# A nanobody against a bacterial cupin barrel

The target is a bacterial Cupin 2 conserved barrel domain-containing protein: MKKTGRNALTLARGNDLTVVLMALKDQAMLHEHTAPGPITVTVLSGHVEFSTATESEPLRLRIGDAAVCAAHLPHWVKALEDSAFLLMIGGRAE

The starting nanobody is: QVQLQESGGGLVQAGGSLRLSCKASGITVSDYVMTWYRQAPGKERELVALIFLSGFTFTVDSVKGRFTISRDNVQNTVYLEMNNLKPEDTAVYYCNAFDLLDDIQYWGQGTQVTVSS

In silico complex, binder last:
Amino acid sequence: MKKTGRNALTLARGNDLTVVLMALKDQAMLHEHTAPGPITVTVLSGHVEFSTATESEPLRLRIGDAAVCAAHLPHWVKALEDSAFLLMIGGRAE
Amino acid sequence: QVQLQESGGGLVQAGGSLRLSCKASGITVSDYVMTWYRQAPGKERELVALIFLSGFTFTVDSVKGRFTISRDNVQNTVYLEMNNLKPEDTAVYYCNAFDLLDDIQYWGQGTQVTVSS
Repeated sequence: MKKTGRNALTLARGNDLTVVLMALKDQAMLHEHTAPGPITVTVLSGHVEFSTATESEPLRLRIGDAAVCAAHLPHWVKALEDSAFLLMIGGRAE
Repeated sequence: QVQLQESGGGLVQAGGSLRLSCKASGITVSDYVMTWYRQAPGKERELVALIFLSGFTFTVDSVKGRFTISRDNVQNTVYLEMNNLKPEDTAVYYCNAFDLLDDIQYWGQGTQVTVSS
């Protein structure tokens, strides 16, 4: 168990795509982040809330649900139970 | 005690096939992220493929279309089916069981795969 209630395993790191398996303990939060490219969050287990700076309400995502977020847009993920999701970060030219 | 035992490695000609097995005891494979890693001499250990608790699988680009990970929950065993093998696939292949939430890992001893041209 990490002190923050989160852990990550990088699955792939390429020029145009980074793929990370994320885990969050119940109520743990992936703090506000931005990314240099668009991201997707795809839930593999559990239940999370996905928030962005431009949406007034969070999205609730369960297994098989996904959300997309534009490059450089602040976003947050909060676990509503022990959860795991796939974080894919789109690449940049060069 | 937790034990992961790999088998199925060996010497094969390029273009050939092998199936690796990882038989687990002391844990249930469907409760863990089961992963195959490989390490060639002088190189860092690298992830090859994994199967998540739900059955979701991931395979790295360098072996996609050639390697397939699978799991048999009755036999408590994870497999790596390797087809169209290339000399660059030569490495020791390791089975790993990872409880990502609790940050607990178990490793097998490794099995040597050697692909000759």

Numbering runs sequentially along each chain, with no antibody scheme. The site is a largely hydrophobic face of the target's strands, including L9, L11, L21, A23, L44, A84 and L86, bordered by polar N7 and loop residues M1, K2, K25 and D82. The nanobody's CDR2 lies toward L11 and L44, and its CDR3 toward N7, A23 and K25.

All structures and binding effects here come from computation, not measurement. Every substitution is in the nanobody, and each mutant is built on and compared with the reference, the best design up to that point.

## CDR3 at the polar border

D102E, in CDR3, scores above the starting design and becomes the reference. The aspartate makes a salt bridge with target K25 and a backbone hydrogen bond with target M1. Glutamate keeps only the salt bridge, so its extra methylene may let the charges meet more comfortably, though the contacts alone don't explain the gain.

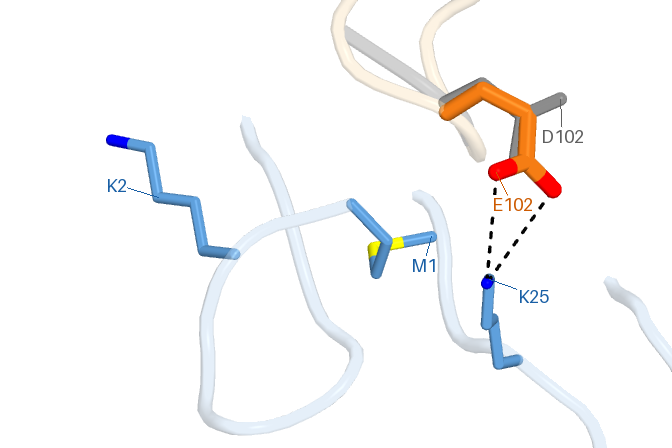
D102E beside target M1, K2 and K25, with the old side chain gray, the new one orange and target residues blue. Only one of the repeated predictions is pictured each time, with dashes for its possible hydrogen bonds; the text follows the consensus of the predictions, so the two can differ.

F98Y is predicted to be harmless but no improvement, and F98 stays. The phenylalanine only grazes target N7 and L9. Tyrosine's hydroxyl adds a hydrogen bond to N7, which may merely repay the cost of taking both groups out of water.

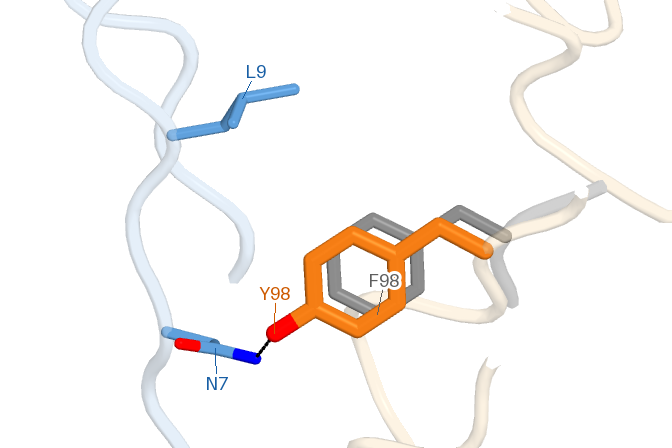
F98Y with target N7 and L9.

## The contacts at L11 and A23

F58N ranks far worse than the reference. In CDR2, F58 rests on target L11, and with asparagine the nanobody has no reliable modelled pose. A small amide is presumably a poor cover for a leucine.

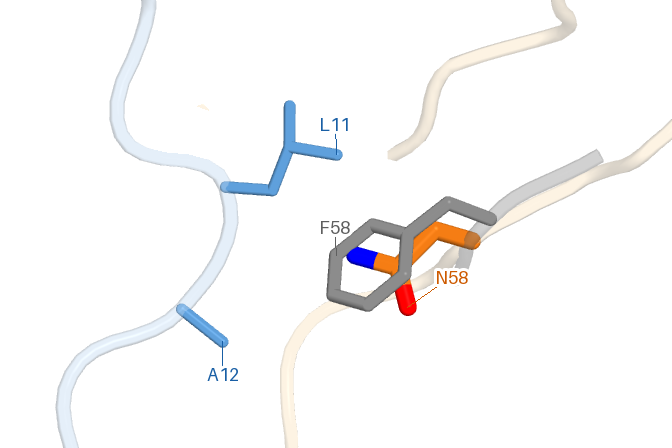
F58N with target L11 and A12.

L100Y also scores far below the reference. Nanobody L100 lies against target N7, L21 and A23 while its backbone hydrogen-bonds to N7. The mutant cannot be placed with confidence, and I suspect this spot is too tight for a tyrosine ring.

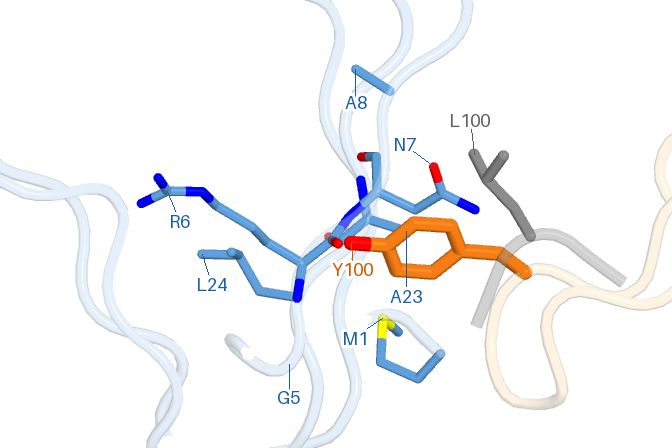
L100Y laid onto the earlier pose, near target N7, A8, A23 and L24.

D31G with L101I is inferior by the score. Position 31, in CDR1, has no steady target contact either way. L101 touches target A23, L24, K25 and D82; isoleucine loses K25, and neighbouring L100 stops packing on N7. Branching nearer the backbone may fit less well, although the glycine could also matter.

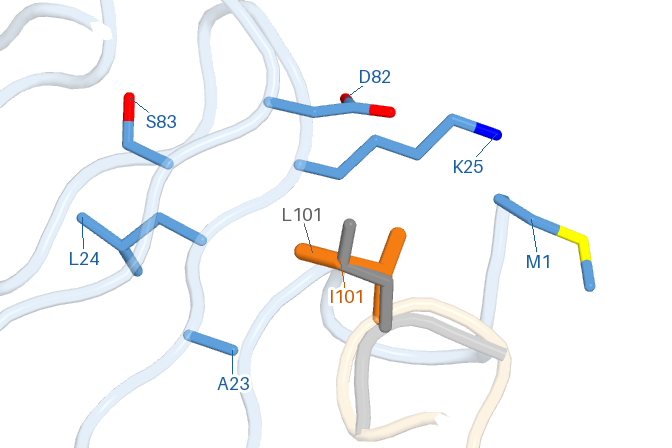
L101I with target A23, L24, K25 and D82.

Together, F58R and L101S are predicted to be very harmful, leaving no dependable pose. Arginine brings a charge to the contact with target L11, and serine withdraws most of the side chain lying along target A23 to K25. Either could be responsible.

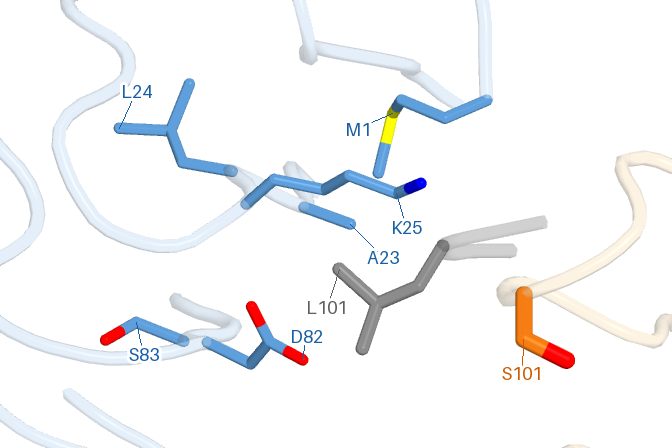
L101S laid onto the earlier pose, near target A23, L24, K25 and D82.

S54G combined with L100Y ranks far worse, again without a convincing placement. Nanobody S54 only brushes target L44. Since L100Y alone does similar damage, we learn only that the glycine doesn't rescue it.

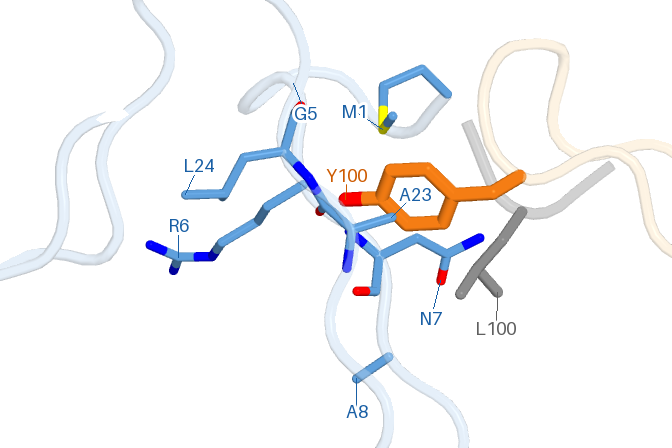
L100Y laid onto the earlier pose, beside target N7, A23 and L24.

## Across the strand face

The mutant carrying V33I, F52L, L100F and D103N scores far below the reference, and its pose is uncertain. In the reference, V33 touches target L21, F52 spans L21, L44, S45 and A84, and D103 hydrogen-bonds to N7. A ring at 100 recalls L100Y, but losing the ring at 52 or the charge at 103 could matter as much.

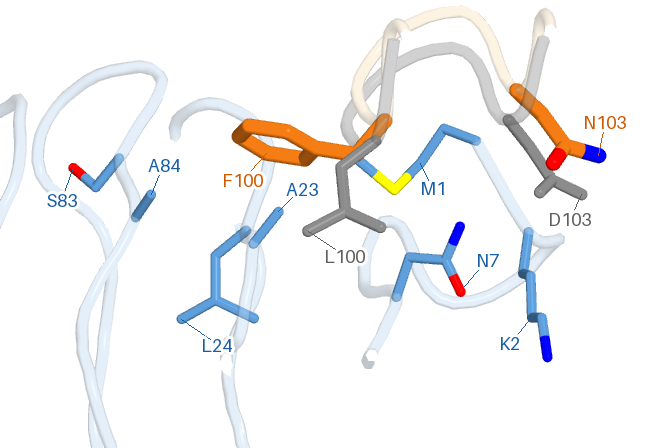
L100F and D103N laid onto the earlier pose, near target M1, N7 and A23.

F52V, F58M, L100F and D103W together are greatly inferior by the score. Two CDR2 rings over the target's leucines disappear, while CDR3 gains two bulky rings where it met target N7. No trustworthy pose emerges, and the blame can't be divided.

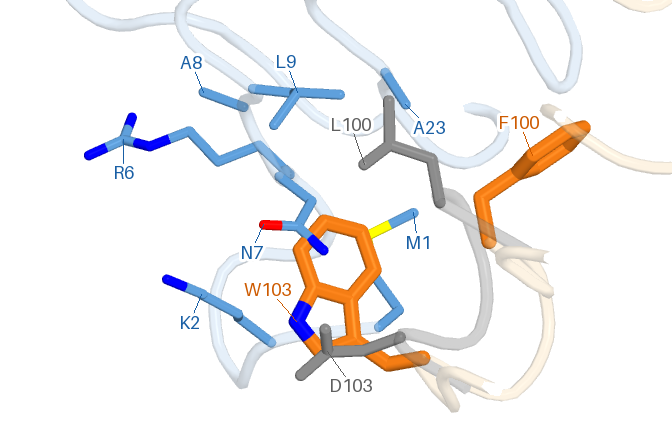
L100F and D103W laid onto the earlier pose, near target N7, A8, L9 and A23.

The combination of T57I, F98L, L101F and Q105H ranks better and becomes the reference. Positions 57 and 105 make no steady target contact before or after, and L98 only skims target L9. F101 keeps the leucine's contacts with target A23, L24, K25 and D82 and extends to S83, while packing on target N7 passes from L100 to D103. The broader ring at 101 is a plausible cause, but it is never tested alone.

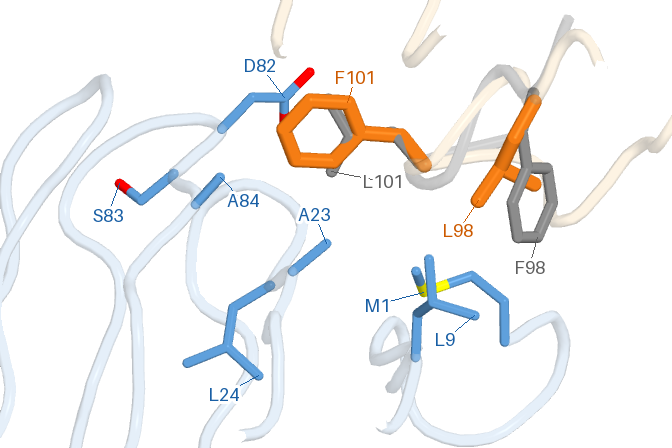
L101F and F98L with target L9, A23, L24, D82 and S83.

## CDR2 toward I63, and CDR3 along N7

L53G with S54R is superior by the score, and both are carried forward. Position 53 has no steady contact as either residue. Where serine grazed target L44, arginine lies against target I63, probably using its long aliphatic stem. Nanobody F56 also gains target L11, and F52 gives up S45. Glycine may let the loop resettle, but the two effects can't be separated.

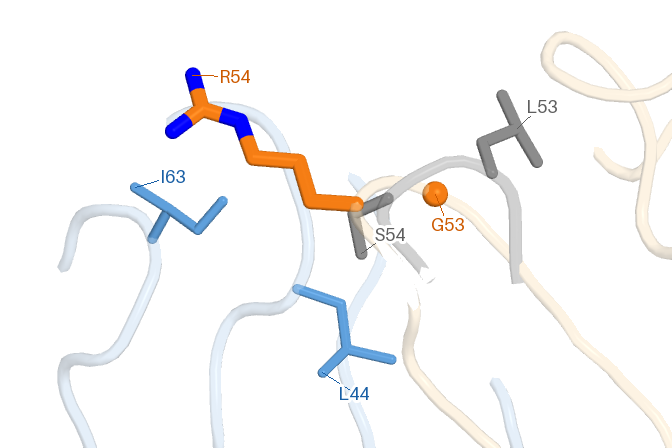
S54R and L53G with target L44 and I63.

F58W plus D103Y scores about level with the reference and is not kept. Tryptophan still covers target L11 and adds A12 and V19. Tyrosine stays against target N7 but trades the aspartate's hydrogen bond there for one to the backbone of A8, and the backbone of nanobody F101 now bonds to N7. The extra contacts bring no net predicted gain.

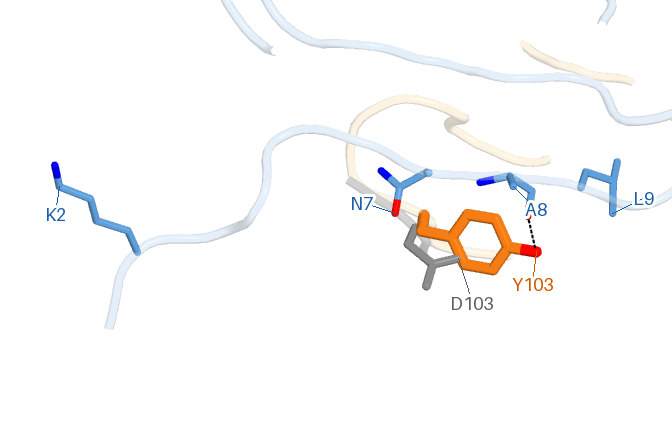
D103Y with target K2, N7, A8 and L9.

F56Y plus D103Y ranks far worse, with no credible pose. F56 sits among target L11, L44 and L86, where a hydroxyl would probably lack a partner. D103Y is tolerated alongside F58W, so suspicion falls on F56Y, without proof.

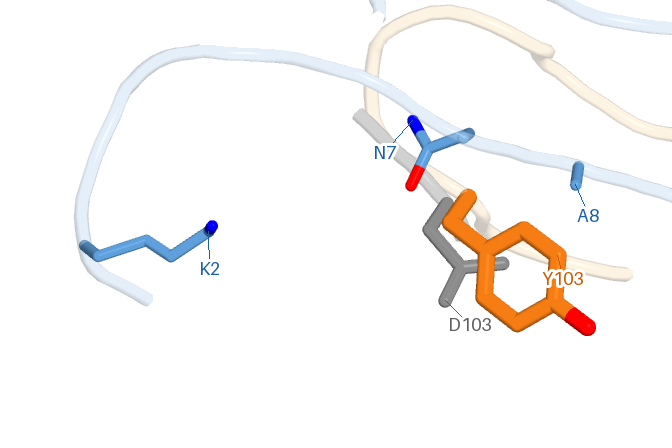
D103Y beside target K2, N7 and A8.

## Over the target's leucines

L98Q is predicted to be harmful. The leucine lightly touches target L9, and glutamine just as lightly touches N7 and L9, so the contacts explain little. Phenylalanine, tyrosine and leucine all offer more nonpolar surface, which may help support CDR3.

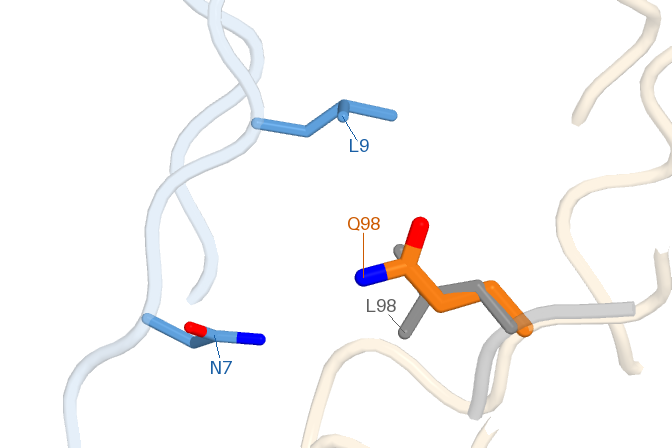
L98Q with target N7 and L9.

F52V on its own scores far below the reference. The ring bridges target L21, L44 and A84, whereas valine keeps only a glancing contact with L44. The short side chain probably leaves a gap in the middle of the hydrophobic face.

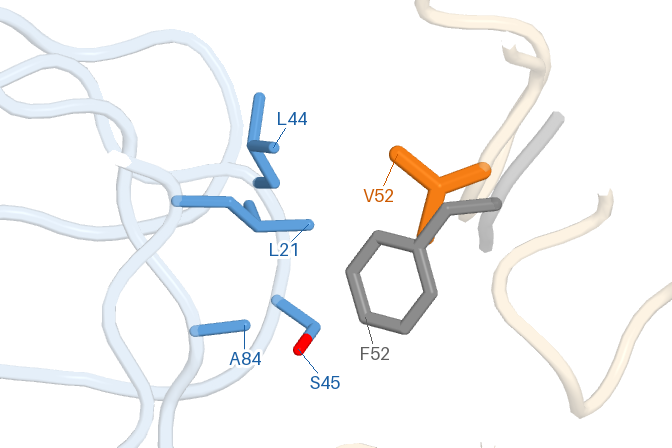
F52V with target L21, L44, S45 and A84.

F58V is inferior by the score, though less severely than F58N was against its own reference. Valine hardly reaches target L11, which phenylalanine covers. Position 58 seems to need size as well as hydrophobicity.

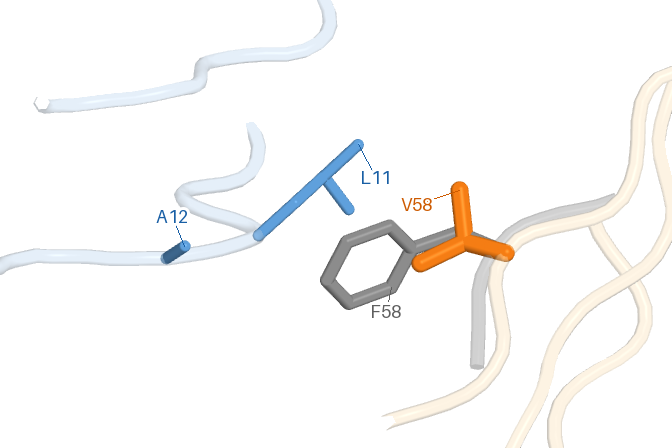
F58V with target L11 and A12.

F56M with L98N ranks far worse, and the model finds no secure placement. A flexible chain replaces the ring among target L11, L44 and L86, and an amide again appears near target L9. Given L98Q, both may contribute.

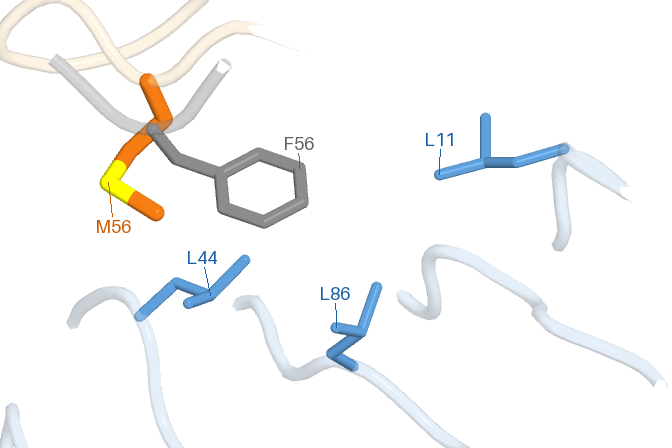
F56M with target L11, L44 and L86.

L50Y, F58Y, L100K and D103E together are predicted to be very harmful, and the pose becomes unreliable. They put a large ring where L50 skims target L9 and L11, a hydroxyl near L11, a charge against L21 and A23, and a longer acid at N7. Lysine in a nonpolar spot is an obvious suspect, but none is isolated.

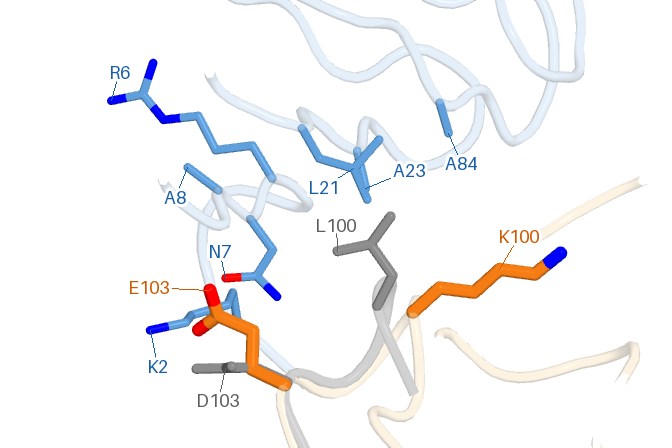
L100K and D103E laid onto the earlier pose, near target N7, L21 and A23.

## What the target asks of a binder

The best design overall carries L53G, S54R, T57I, F98L, L101F, D102E and Q105H. It ranks far better than the start, and its predicted interface is moderately confident.

Its sequence is: QVQLQESGGGLVQAGGSLRLSCKASGITVSDYVMTWYRQAPGKERELVALIFGRGFIFTVDSVKGRFTISRDNVQNTVYLEMNNLKPEDTAVYYCNALDLFEDIHYWGQGTQVTVSS

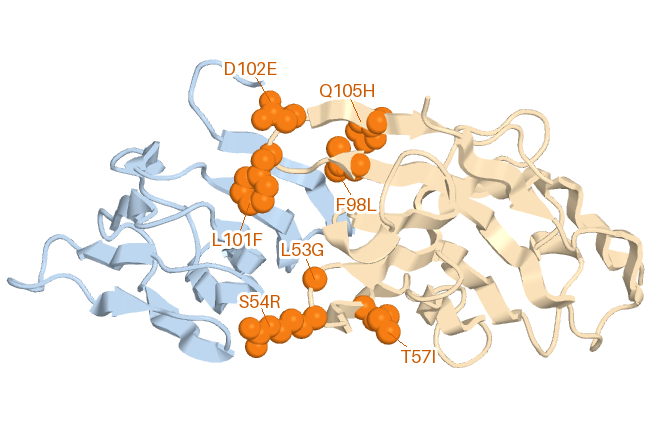
The final complex, with the target pale blue, the nanobody pale orange and side chains that differ from the start as orange spheres.

The predictions favor aromatic cover for the target's strand leucines: nanobody F52 over L21, L44 and A84, F56 among L11, L44 and L86, and F58 on L11, where tryptophan also appears acceptable. R54 extends this patch to target I63, with the credit shared with G53.

In CDR3 they favor leucine at 100, against target L21 and A23 with its backbone bonded to N7, and a large hydrophobic residue at 101, phenylalanine in the best design. Charge fits at the border, where E102 pairs with target K25 and D103 hydrogen-bonds to N7.

They argue against small side chains at 52 and 58, tyrosine at 100 and glutamine at 98. Replacing F56, or putting phenylalanine or lysine at 100, also looks risky, although that evidence comes only from combined substitutions.